Target, a cyclic diguanosine monophosphate-binding protein from Motilimonas, or possibly one domain of it: MSESERRKFSRILYQATAHLVAGEQHWSTNLLDLSLKGALVETPTDWPSEAPSSLQLQFKLGDSDIELNLAVAMCHQHKDHLGLKNISTDIETASHLKRLVQLNIGDESLLNREIDELTHHNQS

Starting design, an 88-residue minibinder: SLEAKIDIVLDIIARVYIKKYEQHPDPFPRLGEIPVTDQDIRDAMRDLGLSPNASDKFINMLFRIMKVLTSPENEMEFMVFLMEKANQ

A model of the two together, with the target as the first chain:
Amino acid sequence: MSESERRKFSRILYQATAHLVAGEQHWSTNLLDLSLKGALVETPTDWPSEAPSSLQLQFKLGDSDIELNLAVAMCHQHKDHLGLKNISTDIETASHLKRLVQLNIGDESLLNREIDELTHHNQS
Amino acid sequence: SLEAKIDIVLDIIARVYIKKYEQHPDPFPRLGEIPVTDQDIRDAMRDLGLSPNASDKFINMLFRIMKVLTSPENEMEFMVFLMEKANQ
Repeated sequence: MSESERRKFSRILYQATAHLVAGEQHWSTNLLDLSLKGALVETPTDWPSEAPSSLQLQFKLGDSDIELNLAVAMCHQHKDHLGLKNISTDIETASHLKRLVQLNIGDESLLNREIDELTHHNQS
Repeated sequence: SLEAKIDIVLDIIARVYIKKYEQHPDPFPRLGEIPVTDQDIRDAMRDLGLSPNASDKFINMLFRIMKVLTSPENEMEFMVFLMEKANQ
């Protein structure tokens, strides 16, 4: 299997229901993949030929109430899917991840001591 | 403060995964399948201006948190966070 074919299959990782929003316009789609630089979604059935260049991509994490929101720009428009470049992310995502870290620290006094040592060394 | 220290933990972990993700031969690797070593963590700490001389207990804590963040239930959310950090 070629590298190109392997990459094609890898782009179908999430298959989450998603929405694209531009002002008052909205479209339903499916999130096919995420990477550090952007997202791949299915082209909505009512997608216009002259699509907005700036969009919000919204999707929920599985069956949870956690909604993720990305400011994206259209990079590539293909018959079946759209390539979206990431511009920025909603701050809500960071708050939940910080909670996950906090719940899994274990020994808070270890964290306090270690971070102080690691930062003080660098200040000299 | 505790919040500031949690931010540092997240910054270290994010730096590890951004660097490893960009170097990975697969353009779309699952985060939980990316191998991470002690040296990867220490390199990320150095990149952030921190001392890389963390204790084994601290390193093990980071591995424990990484396992949670890259699990199937959290991976999508963690990827979005990494996307934000990579743009900074």

The site combines the target's helices from Thr93 to His121 with neighbouring strands and loops, including Tyr14, Leu36 and Leu61. Every structure and outcome here is a computed estimate, and none has been measured. All swaps are in the binder, and the starting design is the first running best.

## Step 1

Q: True or false: H24S+P25E+F78L is predicted to bind less tightly than the running best.

A: False; predicted binding is roughly equal, so nothing carries forward. Loop positions 24 and 25 make no lasting contact before or after, and position 78 in helix 4 only grazes target Leu97 with either side chain.

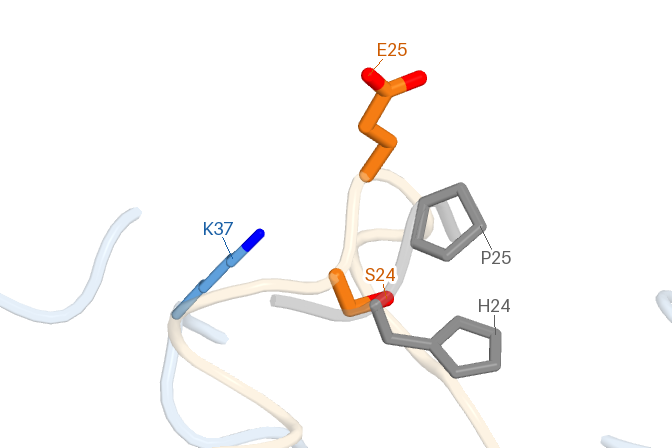
H24S and P25E near target Lys37, with old side chains gray, new ones orange and target residues blue. Only one of the repeated predictions is pictured each time, with dashes for its possible hydrogen bonds; the discussion ignores those that don't recur across predictions.

## Step 2

Q: Is P25E+M76P+E77L predicted to harm or help the complex?

A: Neither; it is roughly neutral and is not kept. In helix 4, Pro76 retains target Tyr14 and Leu61 but cannot reach Leu31 and Phe59 as methionine does. Leu77 gives up glutamate's hydrogen bond to target His96 while packing against the same largely hydrophobic patch. Gains and losses may cancel.

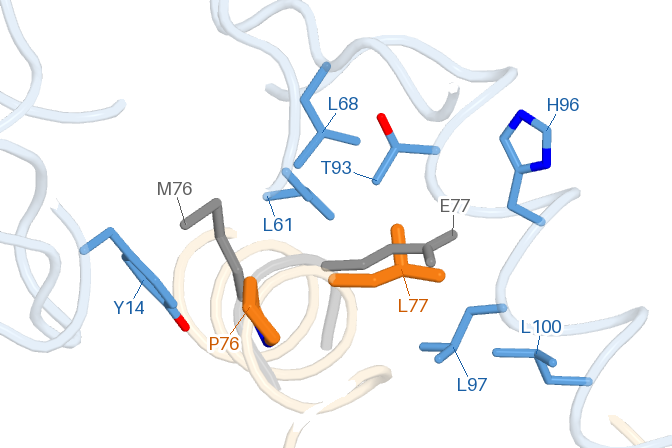
M76P and E77L with target Tyr14, Leu61, His96 and Leu97.

## Step 3

Q: Does K5S+D7Y+S51H+E75M disrupt the modelled association?

A: No, it is essentially unaffected, and the running best stays. Ser5 and Tyr7 in helix 1 forfeit salt bridges to target Asp116 and Lys98. However, Tyr7 packs against that lysine and Met75 against target Leu13 and Tyr14, perhaps compensating. His51 preserves the backbone hydrogen bond to target Leu118.

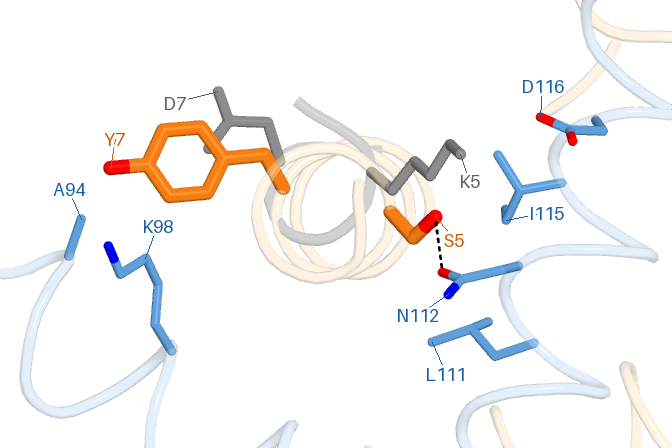
K5S and D7Y with target Lys98, Asn112 and Asp116.

## Step 4

Q: Is L10F likely to reinforce the interaction?

A: No, it is predicted to undermine it, and is dropped. In helix 1, Leu10 only brushes target Leu97, Lys98 and Val101, whereas phenylalanine presses against them. Binder Leu69 also shifts from target Leu100 to Val101, suggesting that the ring crowds its neighbours.

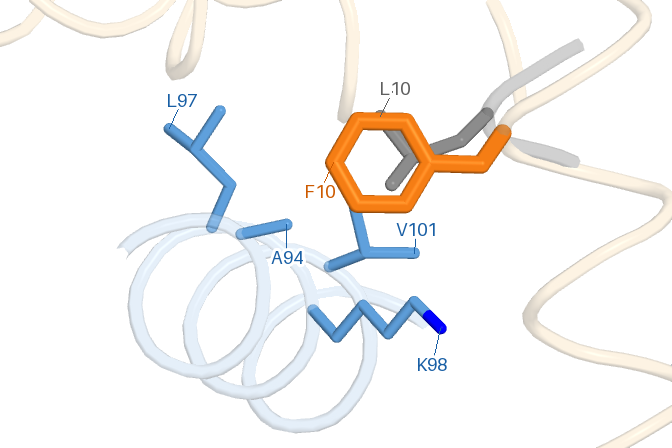
L10F with target Leu97, Lys98 and Val101.

## Step 5

Q: How does Y21L+M76P+E77L+F78M affect the computed favourability of binding?

A: It goes up, making this the running best. Leu21 takes over tyrosine's contact with target Leu36, Met78 still skims target Leu97, and Pro76 and Leu77 pack as in step 2. Elsewhere, binder Glu3 and Arg30 gain salt bridges to target Lys98 and Asp33, and binder Glu75 hydrogen-bonds to target Tyr14. The 76/77 pair was neutral in different company, so the credit belongs to the combination.

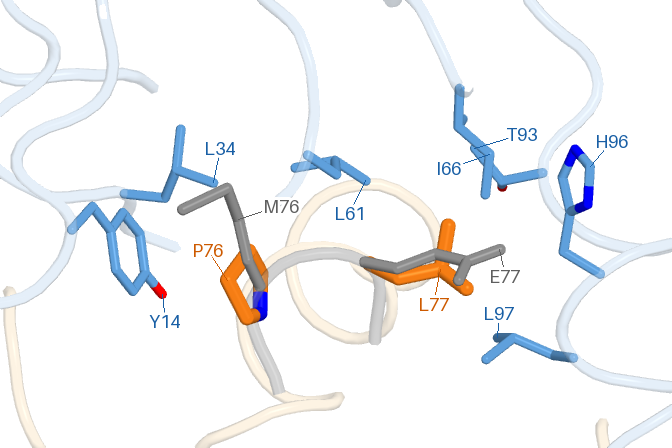
M76P and E77L with target Tyr14, Leu61, Thr93 and Leu97.

## Step 6

Q: Is L10W+A54K+R64Q+L77K predicted to be neutral for binding?

A: No, it is strongly detrimental and is discarded. Lys77 brings charge to a largely hydrophobic patch and keeps only target Leu61. Gln64 loses arginine's hydrogen bonds to the backbone of target Asn104 and Ile105. Bulky Trp10 holds only target Leu97, and Lys54 trades target Leu118 for Glu114. Any of these could contribute.

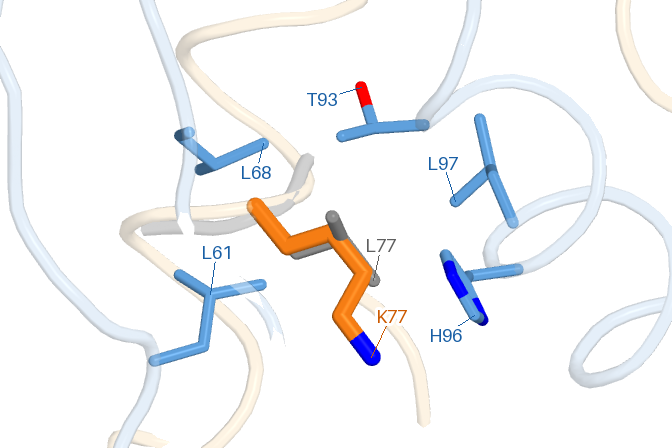
L77K with target Leu61, Thr93, His96 and Leu97.

## Step 7

Q: True or false: L2H+F28L+E75Y is predicted to bind less tightly than the running best.

A: False; it comes out about equal and is not adopted. In the loop, Leu28 surrenders most of phenylalanine's packing on target Asp33, Leu34, Ser35 and Leu40. Tyr75 packs against target Tyr14 instead of hydrogen-bonding, and removes a negative charge near target Asp33, possibly offsetting that loss. Position 2 remains peripheral.

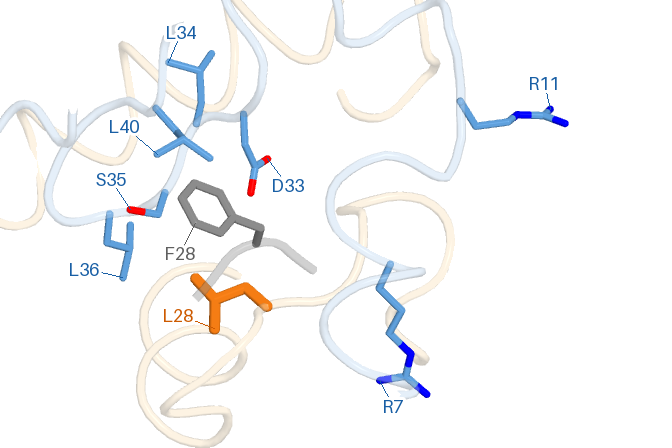
F28L with target Asp33, Leu34, Ser35 and Leu40.

## Step 8

Q: Is E3W+L50Q+N87Q expected to harm or help the complex?

A: Neither, so the running best stands. Trp3 replaces a salt bridge to target Lys98 with packing. Gln50 loosens the loop's hold on target Thr119, and binder Ser51 loses its backbone bond to target Leu118. Gln87 adds a hydrogen bond to the backbone of target Asn86, which may compensate.

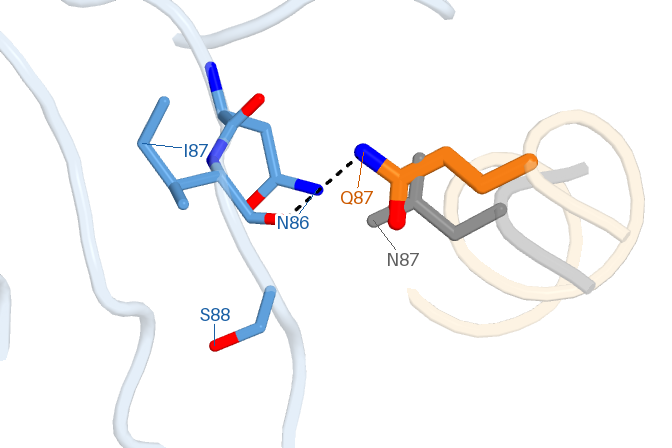
N87Q with target Asn86, Ile87 and Ser88.

## Step 9

Q: Does L10F, made on the present running best, disrupt the modelled association?

A: Yes, and it is dropped again. Leucine now already packs against target Leu97, Lys98 and Val101, so the ring finds no new partner, and binder Glu3 loses its salt bridge to target Lys98. Together with step 4, this suggests a space better sized for leucine.

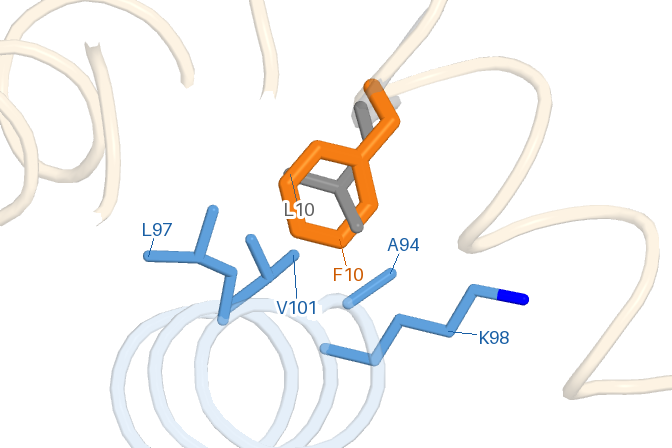
L10F with target Ala94, Leu97, Lys98 and Val101.

## Step 10

Q: Is L21Y+P29I+P76M+L77E likely to reinforce the interaction?

A: No, the prediction is weaker, and the swaps are set aside. They largely reverse step 5. Glu77 regains its hydrogen bond to target His96 but loses Thr93, and the polar contacts that binder Glu3, Arg30 and Glu75 gained there vanish. With Ile29 making no stable contact, the reversions seem the likelier cause.

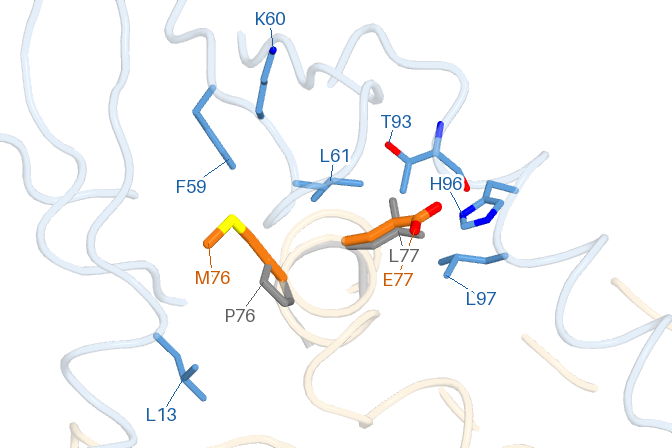
P76M and L77E with target Leu61, Thr93, His96 and Leu97.

## Step 11

Q: How does F58Y+L69I+M83S affect the computed favourability of binding?

A: It is about unchanged, and nothing is kept. In helix 3, Tyr58 preserves the ring's packing on target Glu114, Ile115 and Leu118, while Ile69 adds target Leu97. Small Ser83 gives up methionine's reach to target Leu34, Ser35 and Gly38 but hydrogen-bonds to Asn86, apparently an even trade overall.

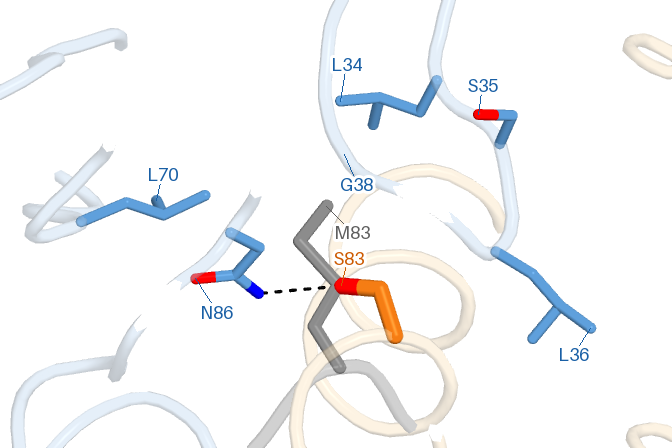
M83S with target Leu34, Leu36 and Asn86.

## Step 12

Q: Is N87K predicted to be neutral for binding?

A: No, it is beneficial and joins the running best. At the end of helix 4, lysine keeps the hydrogen bond to the backbone of target Ile87 and adds packing against target Asn86. Binder Leu77 and Val80 gain target Leu68 and Leu70, and binder Asp26 forms a salt bridge with target Arg11. This swap acts alone, perhaps by seating the helix better.

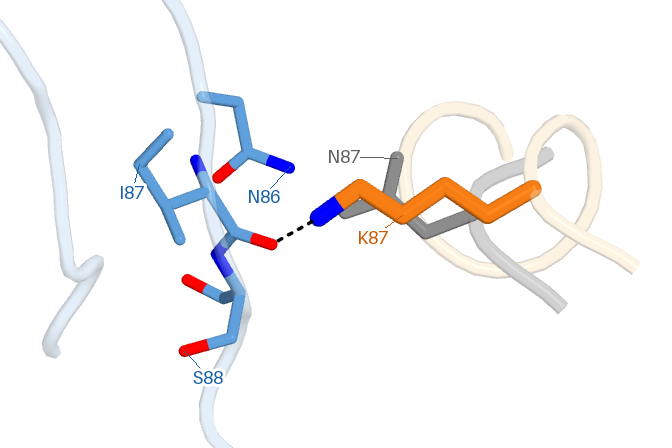
N87K with target Asn86, Ile87 and Ser88.

## Step 13

Q: True or false: S51K+S55V+F58Y+L69R is predicted to bind less tightly than the running best.

A: True, far less tightly, so it is discarded. Val55 has no hydroxyl and loses serine's hydrogen bonds to target Glu114. Arg69 places charge against hydrophobic target Leu100 and Val101. Lys51 stops packing on target Leu118, and Tyr58 shifts from target Ile115 to Glu117. Since step 11 tolerated Tyr58, suspicion falls more on the others.

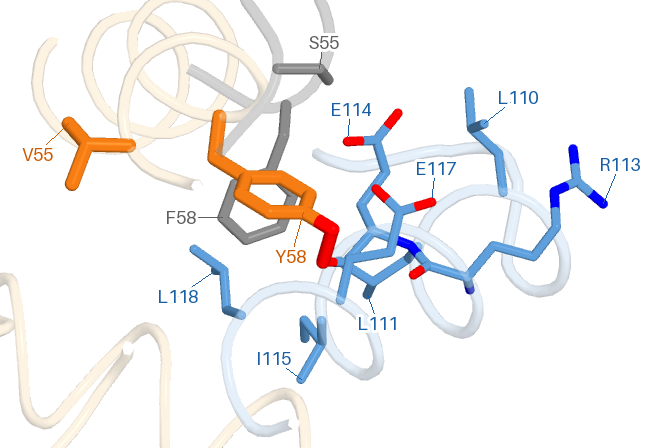
S55V and F58Y with target Glu114, Ile115, Glu117 and Leu118.

## Step 14

Q: Is I8A+F28P+V68L+K87E predicted to harm or help the complex?

A: It is harmful and is not kept. Ala8 is too short to pack well on target Ile115, and Pro28 retains only a backbone bond to target Arg11. Leu68 adds target Leu100, while Glu87 trades the bond to target Ile87 for bonds to Asn86 and Thr89. Step 7 tolerated lost packing at position 28, so that alone may not explain the decline.

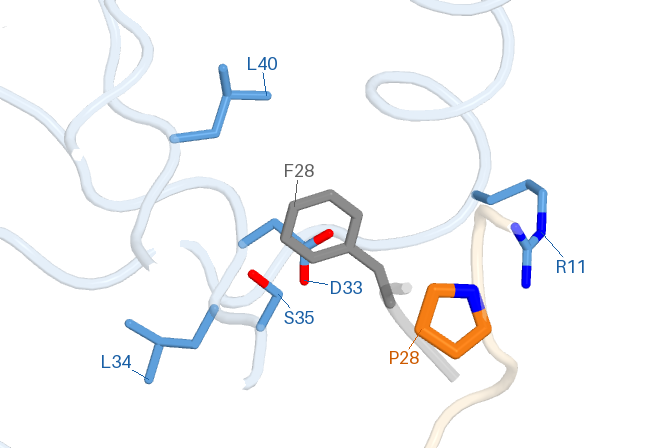
F28P with target Arg11, Asp33, Leu34 and Leu40.

## Step 15

Q: Does I6L+D7Q+L50F disrupt the modelled association?

A: No, it is about the same, and the running best stays. Leu6 keeps target Lys98, Val101 and Gln102, though not Ile105. Gln7 replaces the salt bridge to target Lys98 with a hydrogen bond and packing, and Phe50 adds target Leu118. The chemistry at each spot is broadly preserved.

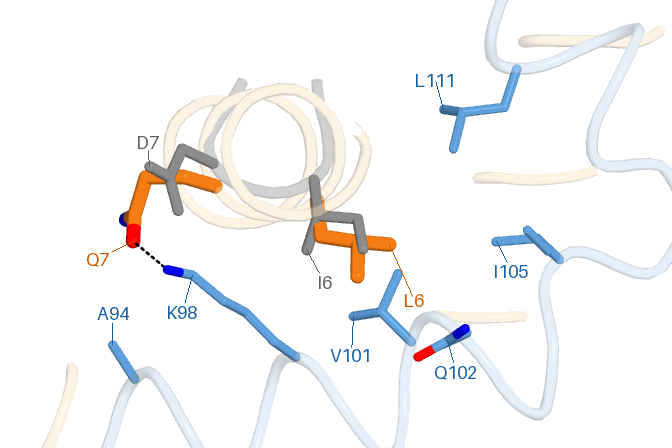
I6L and D7Q with target Lys98, Val101, Gln102 and Ile105.

## Step 16

Q: Is I6D+S51T+F58W+E75I likely to reinforce the interaction?

A: No, predicted binding is much weaker, and the set is rejected. Asp6 hydrogen-bonds to target Gln102 but loses Ile105 and puts charge against Val101, probably a costly exchange. Thr51 loses the backbone bond to target Leu118, Trp58 loses target Glu114, and Ile75 can only pack against target Tyr14. The blame cannot be separated.

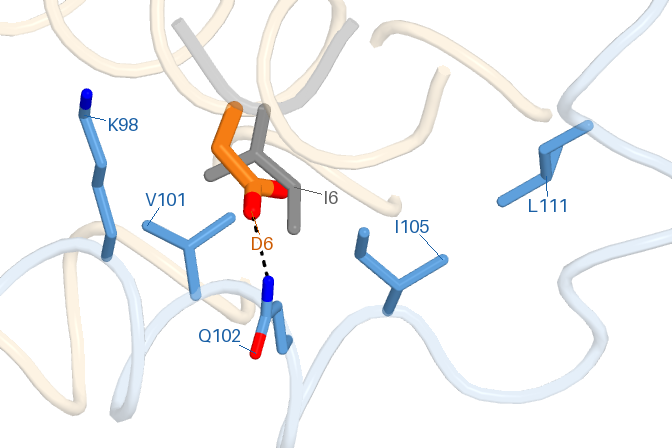
I6D with target Lys98, Val101, Gln102 and Ile105.

## Step 17

Q: How does E3H+P29I+M78L affect the computed favourability of binding?

A: It goes up, and this becomes the running best. Positions 3 and 29 have no persistent contact before or after, and Leu78 merely grazes target Leu97, as methionine does. Binder Leu2 gains target Gln102 and Glu108, and binder Arg30 gains target Tyr14. The swapped residues' own contacts do not explain the improvement.

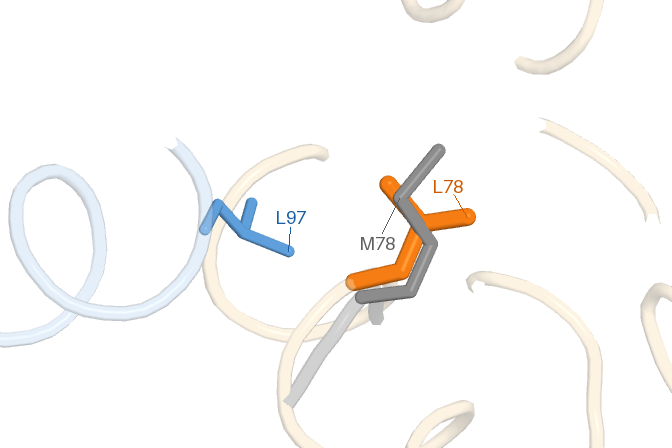
M78L with target Leu97.

## Step 18

Q: Is Q39E+L78F+E84Q predicted to be neutral for binding?

A: No, it is detrimental and is dropped. Gln84 loses glutamate's hydrogen bonds to the side chain and backbone of target Thr89, a plausible cause, since an amide is a weaker acceptor than a carboxylate. Phe78 packs more closely on target Leu97, yet binder Glu75 loses target Tyr14. Position 39 stays out of contact.

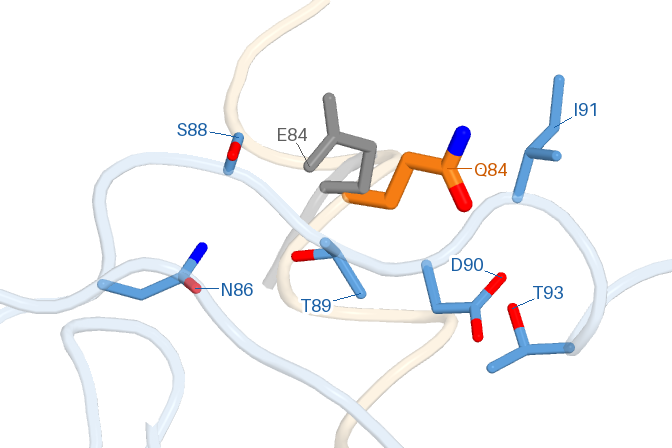
E84Q with target Thr89, Asp90, Ile91 and Thr93.

## What the target wants

The overall best comes from step 17. It carries E3H+Y21L+P29I+M76P+E77L+F78L+N87K and is predicted to bind far better than the start, with a confidently modelled interface.

Final design: SLHAKIDIVLDIIARVYIKKLEQHPDPFIRLGEIPVTDQDIRDAMRDLGLSPNASDKFINMLFRIMKVLTSPENEPLLMVFLMEKAKQ

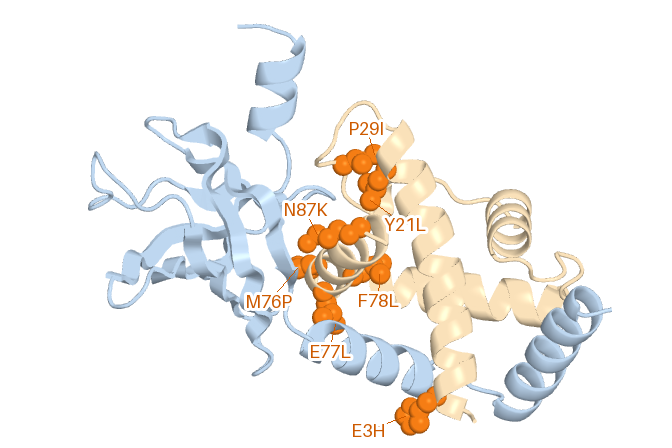
The final complex, with the target pale blue, the binder pale orange and side chains that differ from the start as orange spheres.

The predictions favor aliphatic side chains against the target's Leu97 to Ile105 stretch: isoleucine or leucine at binder positions 6 and 69, and leucine at 10. Binder Ile8 and a phenylalanine or tyrosine at 58 cover target Ile115. Binder Pro76 and Leu77, favored as part of a combination with Leu21 and a change at 78, sit against target Leu61, with Val80 packing nearby.

Around this core, the favored designs keep polar anchors: binder Ser55 to target Glu114, binder Arg64 to the backbone of target Asn104 and Ile105, and binder Glu84 to target Thr89. Lysine at binder position 87 is the one swap predicted to help on its own.

The clearest thing to avoid is an aromatic ring at binder position 10. Aspartate at 6, arginine at 69, lysine at 77 and removal of the polar anchors also look unfavorable, though that evidence comes only from combined swaps. Extra contact does not by itself improve the prediction; size and chemistry need to suit the spot.